# A nanobody against the iron-sulfur protein of Rhodospirillum rubrum

The target is the iron-sulfur protein of *Rhodospirillum rubrum*, or possibly one domain of it.

Target sequence: PPIKENVIIYANPDHCLSCHSCELACAVAHSGGHDMIEAIAANLPLHARNKVVSVDGTAMPMQCRQCEDAPCTFACPTGACRQADGQVQIVEQHCIGCKLCVMVCPFGAITVRSETVVEQGACTNRGVAKKCDLCVDWRASTGKTAPACVEACPTKAIRMVDLDAYRIALREARAREIAKSHRHMRVQF

Starting nanobody, numbered sequentially along the chain: EVQLLESGGGEVQPGGSLRLSCAASGFTLSDYSMSWYRQAPGKQREWVSTIYTDGRTYYAESVKGRFTISRDNAKNTLYLQMSSLRAEDTAVYYCAKETPFIGDDEDDVESWGQGTLVTVKP

Folding the sequences together gives this model.
């Protein structure tokens, strides 16, 4: 299904095995190939847009959080990085490779990678910003409802979250807990 | 307690129509994403359709254009209008209350109904 507004990918570090399967799946999903074997056989580039980061004995998969007032969109001089369709998008044709988005991202979620660009019949190489795109194209081509990293995680540590629904569910759960405790108060009002 | 009670299943000829209902209790149906799943004999349960809290609807490719998901918030009831039914639509249909996690995996379902059988006779 299409991506709903206010969606992020979040990882529960308590369930992460530090296996890096999410990185490999992300790389394959963005390679142009159908699977890892095809991508390797065709010598397609394999570059993940997420990273499992180990800090103080905890593994945490990290990627773009699709910020609403995203510093990367404010910093982008060409408007290549923009807010659209409930996410932060990079229009690669407008990217000049200046790396300002890399400097301002609070999550370190953006890299700039050299690409061959064809303009007016000439080939040039320039940096193009890359980040998690919620696998929109990969999901459309494969029929999957969740991003490649979510599909590949063996413990389901990585989830795509509908934040509005999550907030409603959380409030309901806490209200039930409070209501149960109130019934046991020795002073009722 | 959360309860989901499906009804409206039965036998129908190919090309026919049925409307399935799912009466919800123990929660406000419009506060959650709701789905229909189905399980044909000998097969894994598969996602059919979802209606999100904002009213957007989505369908599996196999049913697109033939099935319509809807809800009646006053009756706290979810519906699946099925038309142009085919033999391959024969299955037990389940109403599902979704978790906040987006996916078509049944692990993303918080609560299930008991199911209603739809049989499309050859």
């Amino acid at each position: 299904p299409p991506i709903k507004e206010n969606v992020i990918i979040y990882a529960n570090p308590d369930h992460c095995l530090s296996c890096h399967s999410c990185e490999l799946a992300c790389a394959v999903a963005h390679s142009g190939g159908h699977d890892m074997i095809e991508a390797i056989a065709a010598n397609l580039p394999l570059h993940a847009r997420n990273k499992v980061v180990s800090v103080d004995g905890t593994a945490m998969p990290m990627q773009c959080r699709q910020c609403e007032d995203a510093p990367c969109t404010f910093a982008c001089p060409t408007g290549a990085c923009r807010q659209a369709d409930g996410q932060v998008q990079i229009v690669e044709q407008h990217c000049i490779g200046c790396k300002l988005c890399v400097m301002v991202c609070p999550f370190g979620a953006i890299t700039v990678r050299s690409e061959t660009v064809v303009e007016q019949g000439a080939c040039t190489n320039r940096g193009v910003a890359k980040k998690c795109d919620l696998c929109v194209d990969w999901r459309a081509s494969t029929g999957k409802t969740a991003p490649a990293c979510v599909e590949a995680c063996p413990t389901k540590a990585i989830r795509m979250v509908d934040l509005d629904a999550y907030r409603i569910a959380l409030r309901e759960a806490r209200a039930r807990e409070i209501a149960k405790s109130h019934r046991h108060m020795r002073v009722q009002f | 307690e959360v309860q989901l009670l499906e009804s409206g299943g039965g036998e129908v000829q190919p090309g026919g129509s049925l409307r399935l209902s799912c009466a919800a209790s123990g929660f406000t149906l419009s506060d959650y994403s709701m789905s229909w799943y189905r399980q044909a004999p000998g097969k894994q349960r598969e996602w059919v359709s979802t209606i999100y809290t904002d009213g957007r609807t989505y369908y599996a490719e196999s049913v697109k254009g033939r099935f319509t998901i809807s809800r009646d918030n006053a009756k706290n009831t979810l519906y699946l209008q099925m038309s142009s039914l085919r033999a391959e639509d024969t299955a037990v249909y389940y109403c599902a209350k979704e978790t906040p996690f987006i996916g078509d995996d049944e692990d993303d379902v918080e609560s299930w109904g008991q199911g209603t059988l739809v049989t499309v006779k050859p």

All structures and binding effects described here are predicted by computation, and none has been measured.

## CDR1, CDR2 and the CDR3 backbone pairing

The first candidate combines S33N in CDR1 with R56K in CDR2, and ranks better than the starting design, which has no reliably predicted binding mode. The binder's Asn33 hydrogen-bonds to target Asp162, while its Lys56 only grazes target Ile3. An amide is a good donor to a carboxylate, although this comparison cannot divide the credit. Both swaps enter the running best.

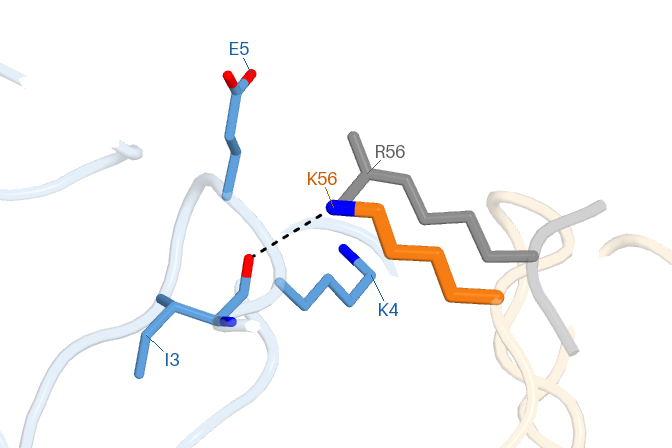
R56K beside target Ile3, Lys4 and Glu5, with the old side chain in gray, the new one in orange and target residues in blue. Dashes in these pictures mark polar contacts in a single prediction; the discussion ignores those that don't recur across predictions.

Pairing D31N in CDR1 with I102V in CDR3 leaves the ranking about the same. Binder residue 31 rests against target Ile168, charged or not. The shorter valine loses target Val7 but still meets Met160 and Asp162 and keeps the main-chain hydrogen bond to Met160. Neither swap is kept.

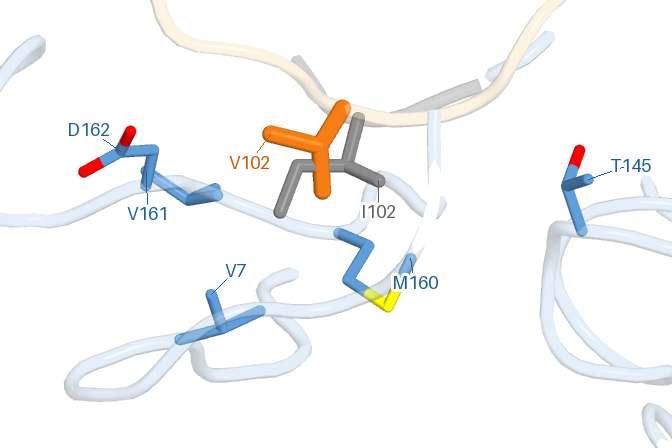
I102V with target Val7, Met160 and Asp162.

T53S in CDR2, together with I102F, is predicted to impair binding and is dropped. In the running best, Thr53 hardly reaches the target, whereas Ile102 fits against target Val7, Met160 and Asp162. A phenyl ring may be too bulky there, but this candidate cannot be placed reliably, and either swap could be responsible.

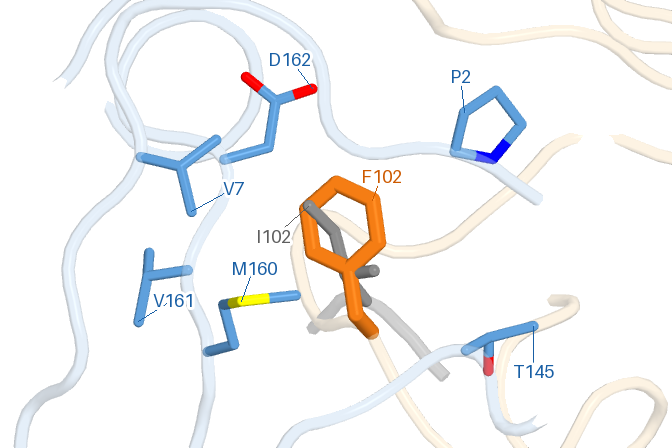
I102F with target Val7, Met160, Val161 and Asp162.

G103H, in CDR3, makes no appreciable difference to predicted binding. Glycine brushes target Thr145 and Ala146, and histidine extends toward Val150, Glu151, Lys156 and Arg159 without engaging any firmly. Contacts elsewhere are both gained and lost, and the binder keeps Gly103.

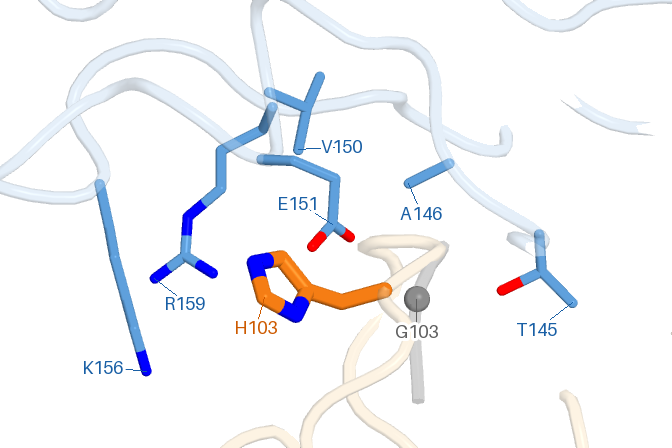
G103H with target Thr145, Ala146, Val150, Glu151, Lys156 and Arg159.

A candidate carrying T53H and the CDR3 swap D107W ranks level with the running best. The binder's His53 gains a hydrogen bond to target Lys4. Its Trp107 lies against target Lys156 and Arg159, but the salt bridges from binder Asp105, Asp107 and Asp108 to those residues disappear. The gains may simply offset the losses, and the pair is set aside.

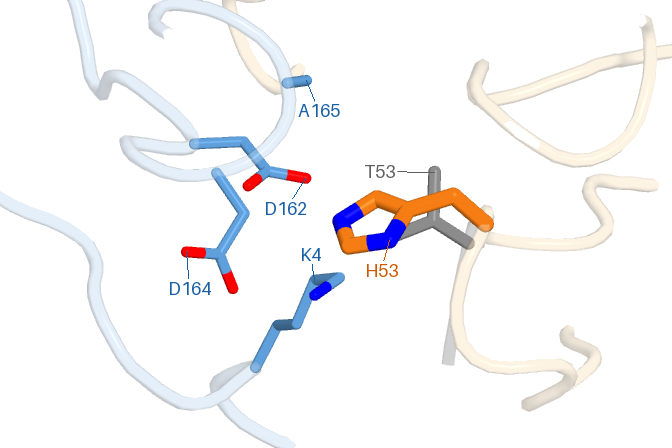
T53H with target Lys4, Asp162 and Asp164.

## Around target Thr145 and the helix bearing Glu172

D31N with D104Y, in CDR3, is predicted to stabilize the complex. Binder residue 31 stays against target Ile168. The binder's Asp104 makes a backbone hydrogen bond to target Thr145 but sits near the like-charged Glu151, whereas tyrosine packs against Thr145 and carries no charge. Relief of repulsion plausibly contributes, though D104Y is not tested alone. Both swaps are carried forward.

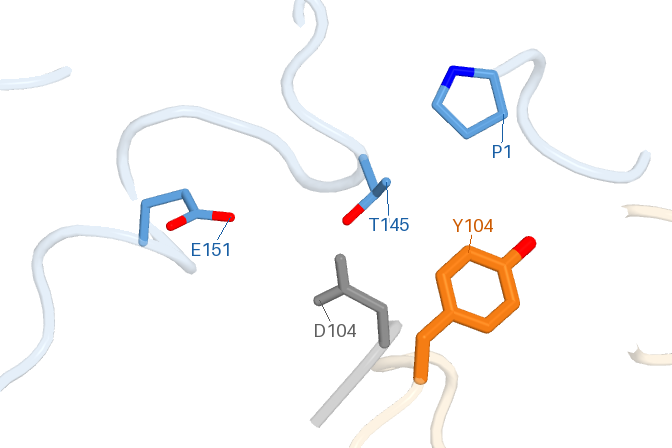
D104Y with target Pro1, Thr145 and Glu151.

Y32K, in CDR1, is predicted to improve binding and joins the running best. Tyrosine packs against target Glu172 and hydrogen-bonds to it; lysine forms a salt bridge instead. A full positive charge appears to suit this acidic helix residue better than a hydroxyl, even though binder Asp105 loses its salt bridge to target Lys156.

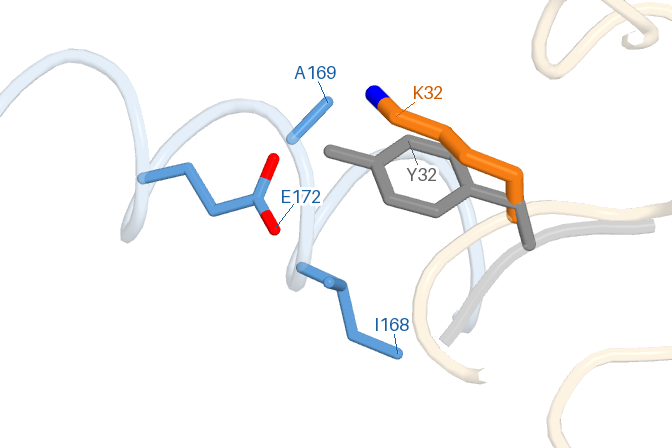
Y32K with target Ile168, Ala169 and Glu172.

With P100Y and D108E, both in CDR3, predicted binding is essentially unchanged. Tyrosine preserves proline's main-chain hydrogen bond to target Asp162 and its packing against Ala165 and Tyr166, and adds Ala169. Glutamate, like aspartate, pairs with target Arg159. The new side chains seem to do the same jobs as the old, and neither is adopted.

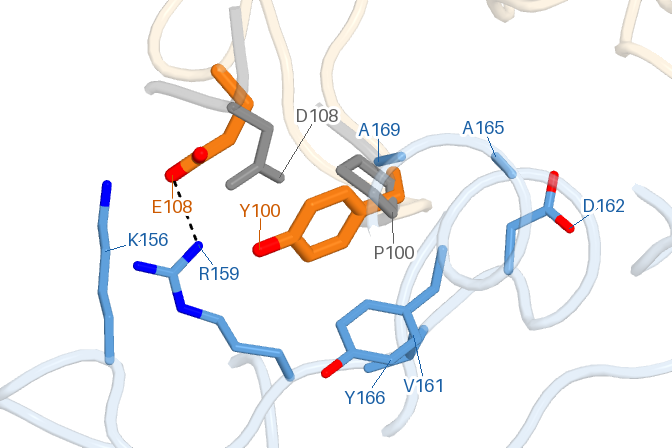
P100Y and D108E with target Arg159, Asp162, Ala165, Tyr166 and Ala169.

## Along the target strand from Arg159 to Asp162

N33S restores the starting residue in CDR1 and ranks worse, so the binder retains Asn33. This single swap shows that asparagine matters in the running best. Serine also hydrogen-bonds to target Asp162, however, so the contacts do not explain the difference; the longer amide may offer better geometry.

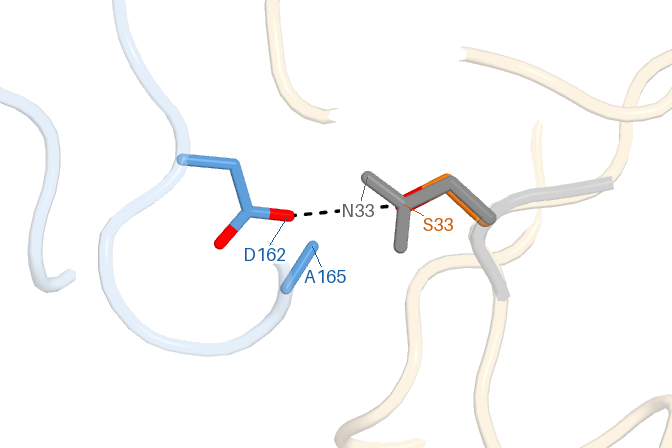
N33S with target Asp162 and Ala165.

The CDR2 swap Y52Q is predicted to destabilize the complex greatly. Tyrosine lies against target Lys4, whereas glutamine hydrogen-bonds to Asp162. The nanobody shifts, and its Asn31, Thr53 and Tyr58 lose interactions with target Glu172, Ile168 and Pro2, respectively. The aromatic ring probably helps set the binder's orientation, and Tyr52 stays.

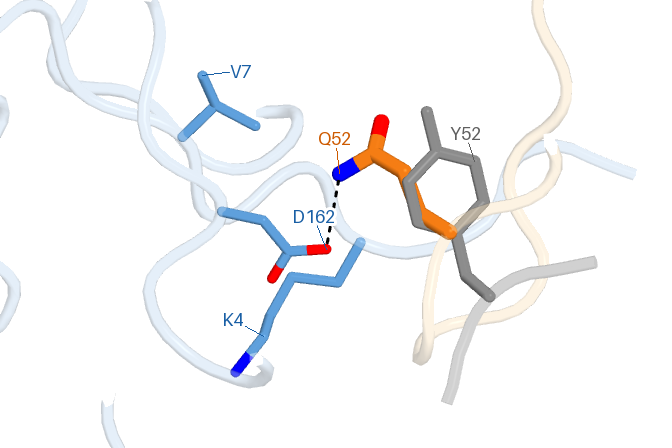
Y52Q with target Lys4, Val7 and Asp162.

With F101P in CDR3, the candidate ranks far worse and is discarded. Phenylalanine covers target Arg159 and Val161, while proline reaches only Arg159. The neighboring binder Ile102 also loses its packing against target Lys4 and Asp162. Lost hydrophobic surface is a likely cause, and proline's restricted backbone may distort the loop as well.

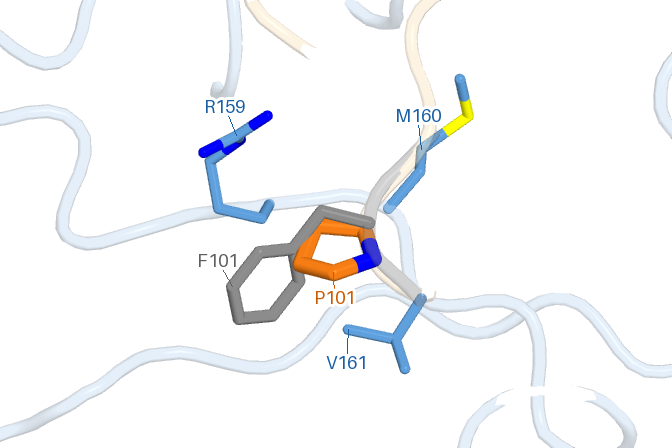
F101P with target Arg159, Met160 and Val161.

## The target's amino terminus and Thr145

Y104I is predicted to impair binding slightly and is not kept. Tyrosine spans target Pro1 and Thr145, whereas isoleucine settles against Val150 and Glu151. Nearby, binder Phe101 loses target Arg159, and binder Ile102 loses target Lys4 and Val7. New contacts with target Pro2 and Lys156 may soften the cost.

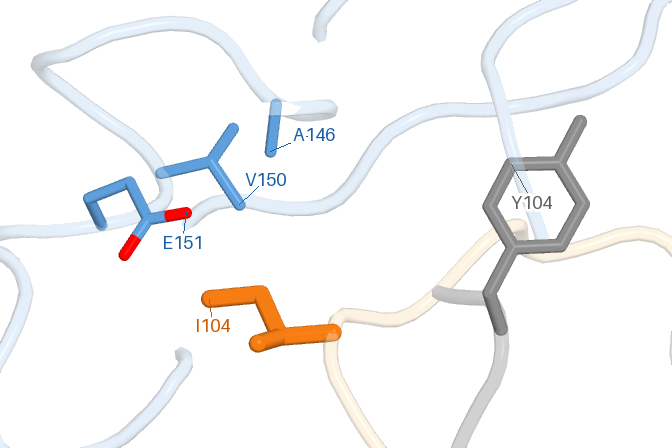
Y104I with target Ala146, Val150 and Glu151, the old binder laid onto the new pose.

At the same position, Y104V ranks worse, leaving tyrosine in place. Valine holds on to target Thr145 but not Pro1, and binder Lys56 loses the salt bridge it now makes with target Glu5. Since both aliphatic replacements are also uncharged, tyrosine's advantage over them probably lies in its reach or flat ring.

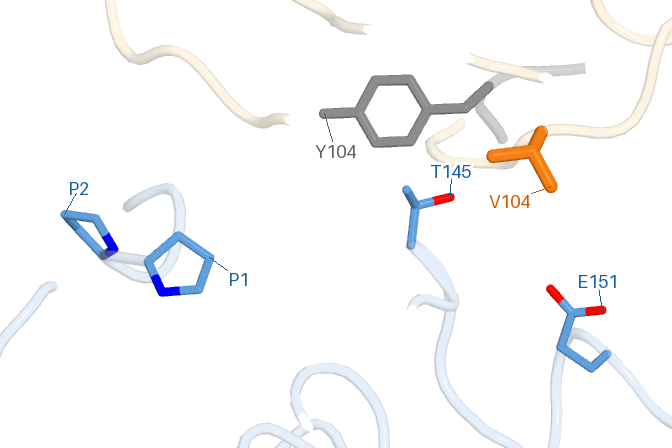
Y104V with target Pro1, Pro2, Thr145 and Glu151.

Combining K56E with I102V has no clear effect on the ranking, and the running best stands. The charge reversal removes the salt bridge to target Glu5, and valine gives up target Lys4 and Val7 while keeping the main-chain bond to Met160. New salt bridges, from binder Asp54 and Asp105 to target Lys4 and Lys156, may compensate.

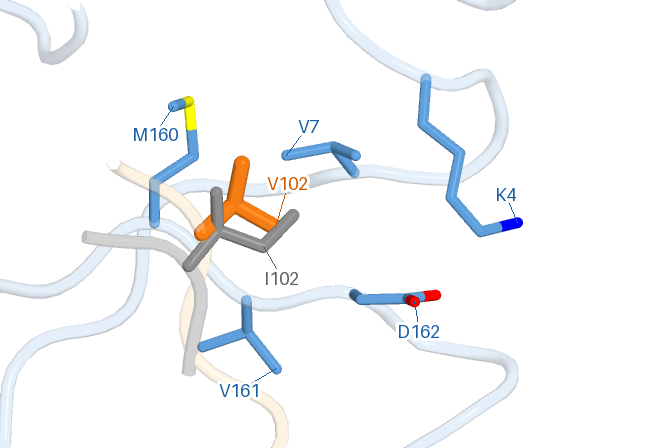
I102V with target Lys4, Val7, Met160 and Asp162.

## The whole interface

The best design overall carries D31N, Y32K, S33N, R56K and D104Y. It ranks far better than the start, and its interface is predicted with moderate confidence.

Final sequence: EVQLLESGGGEVQPGGSLRLSCAASGFTLSNKNMSWYRQAPGKQREWVSTIYTDGKTYYAESVKGRFTISRDNAKNTLYLQMSSLRAEDTAVYYCAKETPFIGYDEDDVESWGQGTLVTVKP

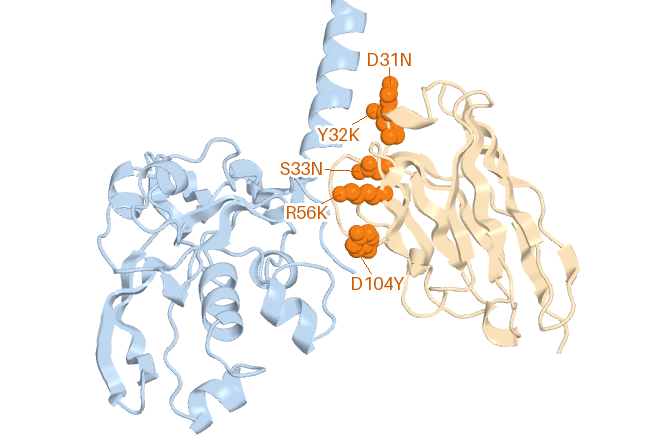
The final complex, with the target in pale blue, the binder in pale orange and side chains that differ from the start as orange spheres.

The predictions favor a binder whose CDR3 backbone, at positions 100 and 102, pairs with target Asp162 and Met160. Aromatic side chains support this pairing: binder Phe101 over target Arg159 and Val161, binder Tyr52 against target Lys4, and binder Tyr104 across target Pro1 and Thr145. In CDR1, they favor asparagine at 33 for target Asp162 and a positive charge at 32 for target Glu172.

Acidic binder residues at 107 and 108 complement target Lys156 and Arg159, although these salt bridges, like the one from position 56, appear exchangeable for other contacts. Position 102 accepts isoleucine or valine, while phenylalanine there, tried only alongside T53S, is suspect. The changes to avoid are serine at 33, branched aliphatic residues at 104 and, above all, trading the rings at 52 and 101 for glutamine and proline, respectively.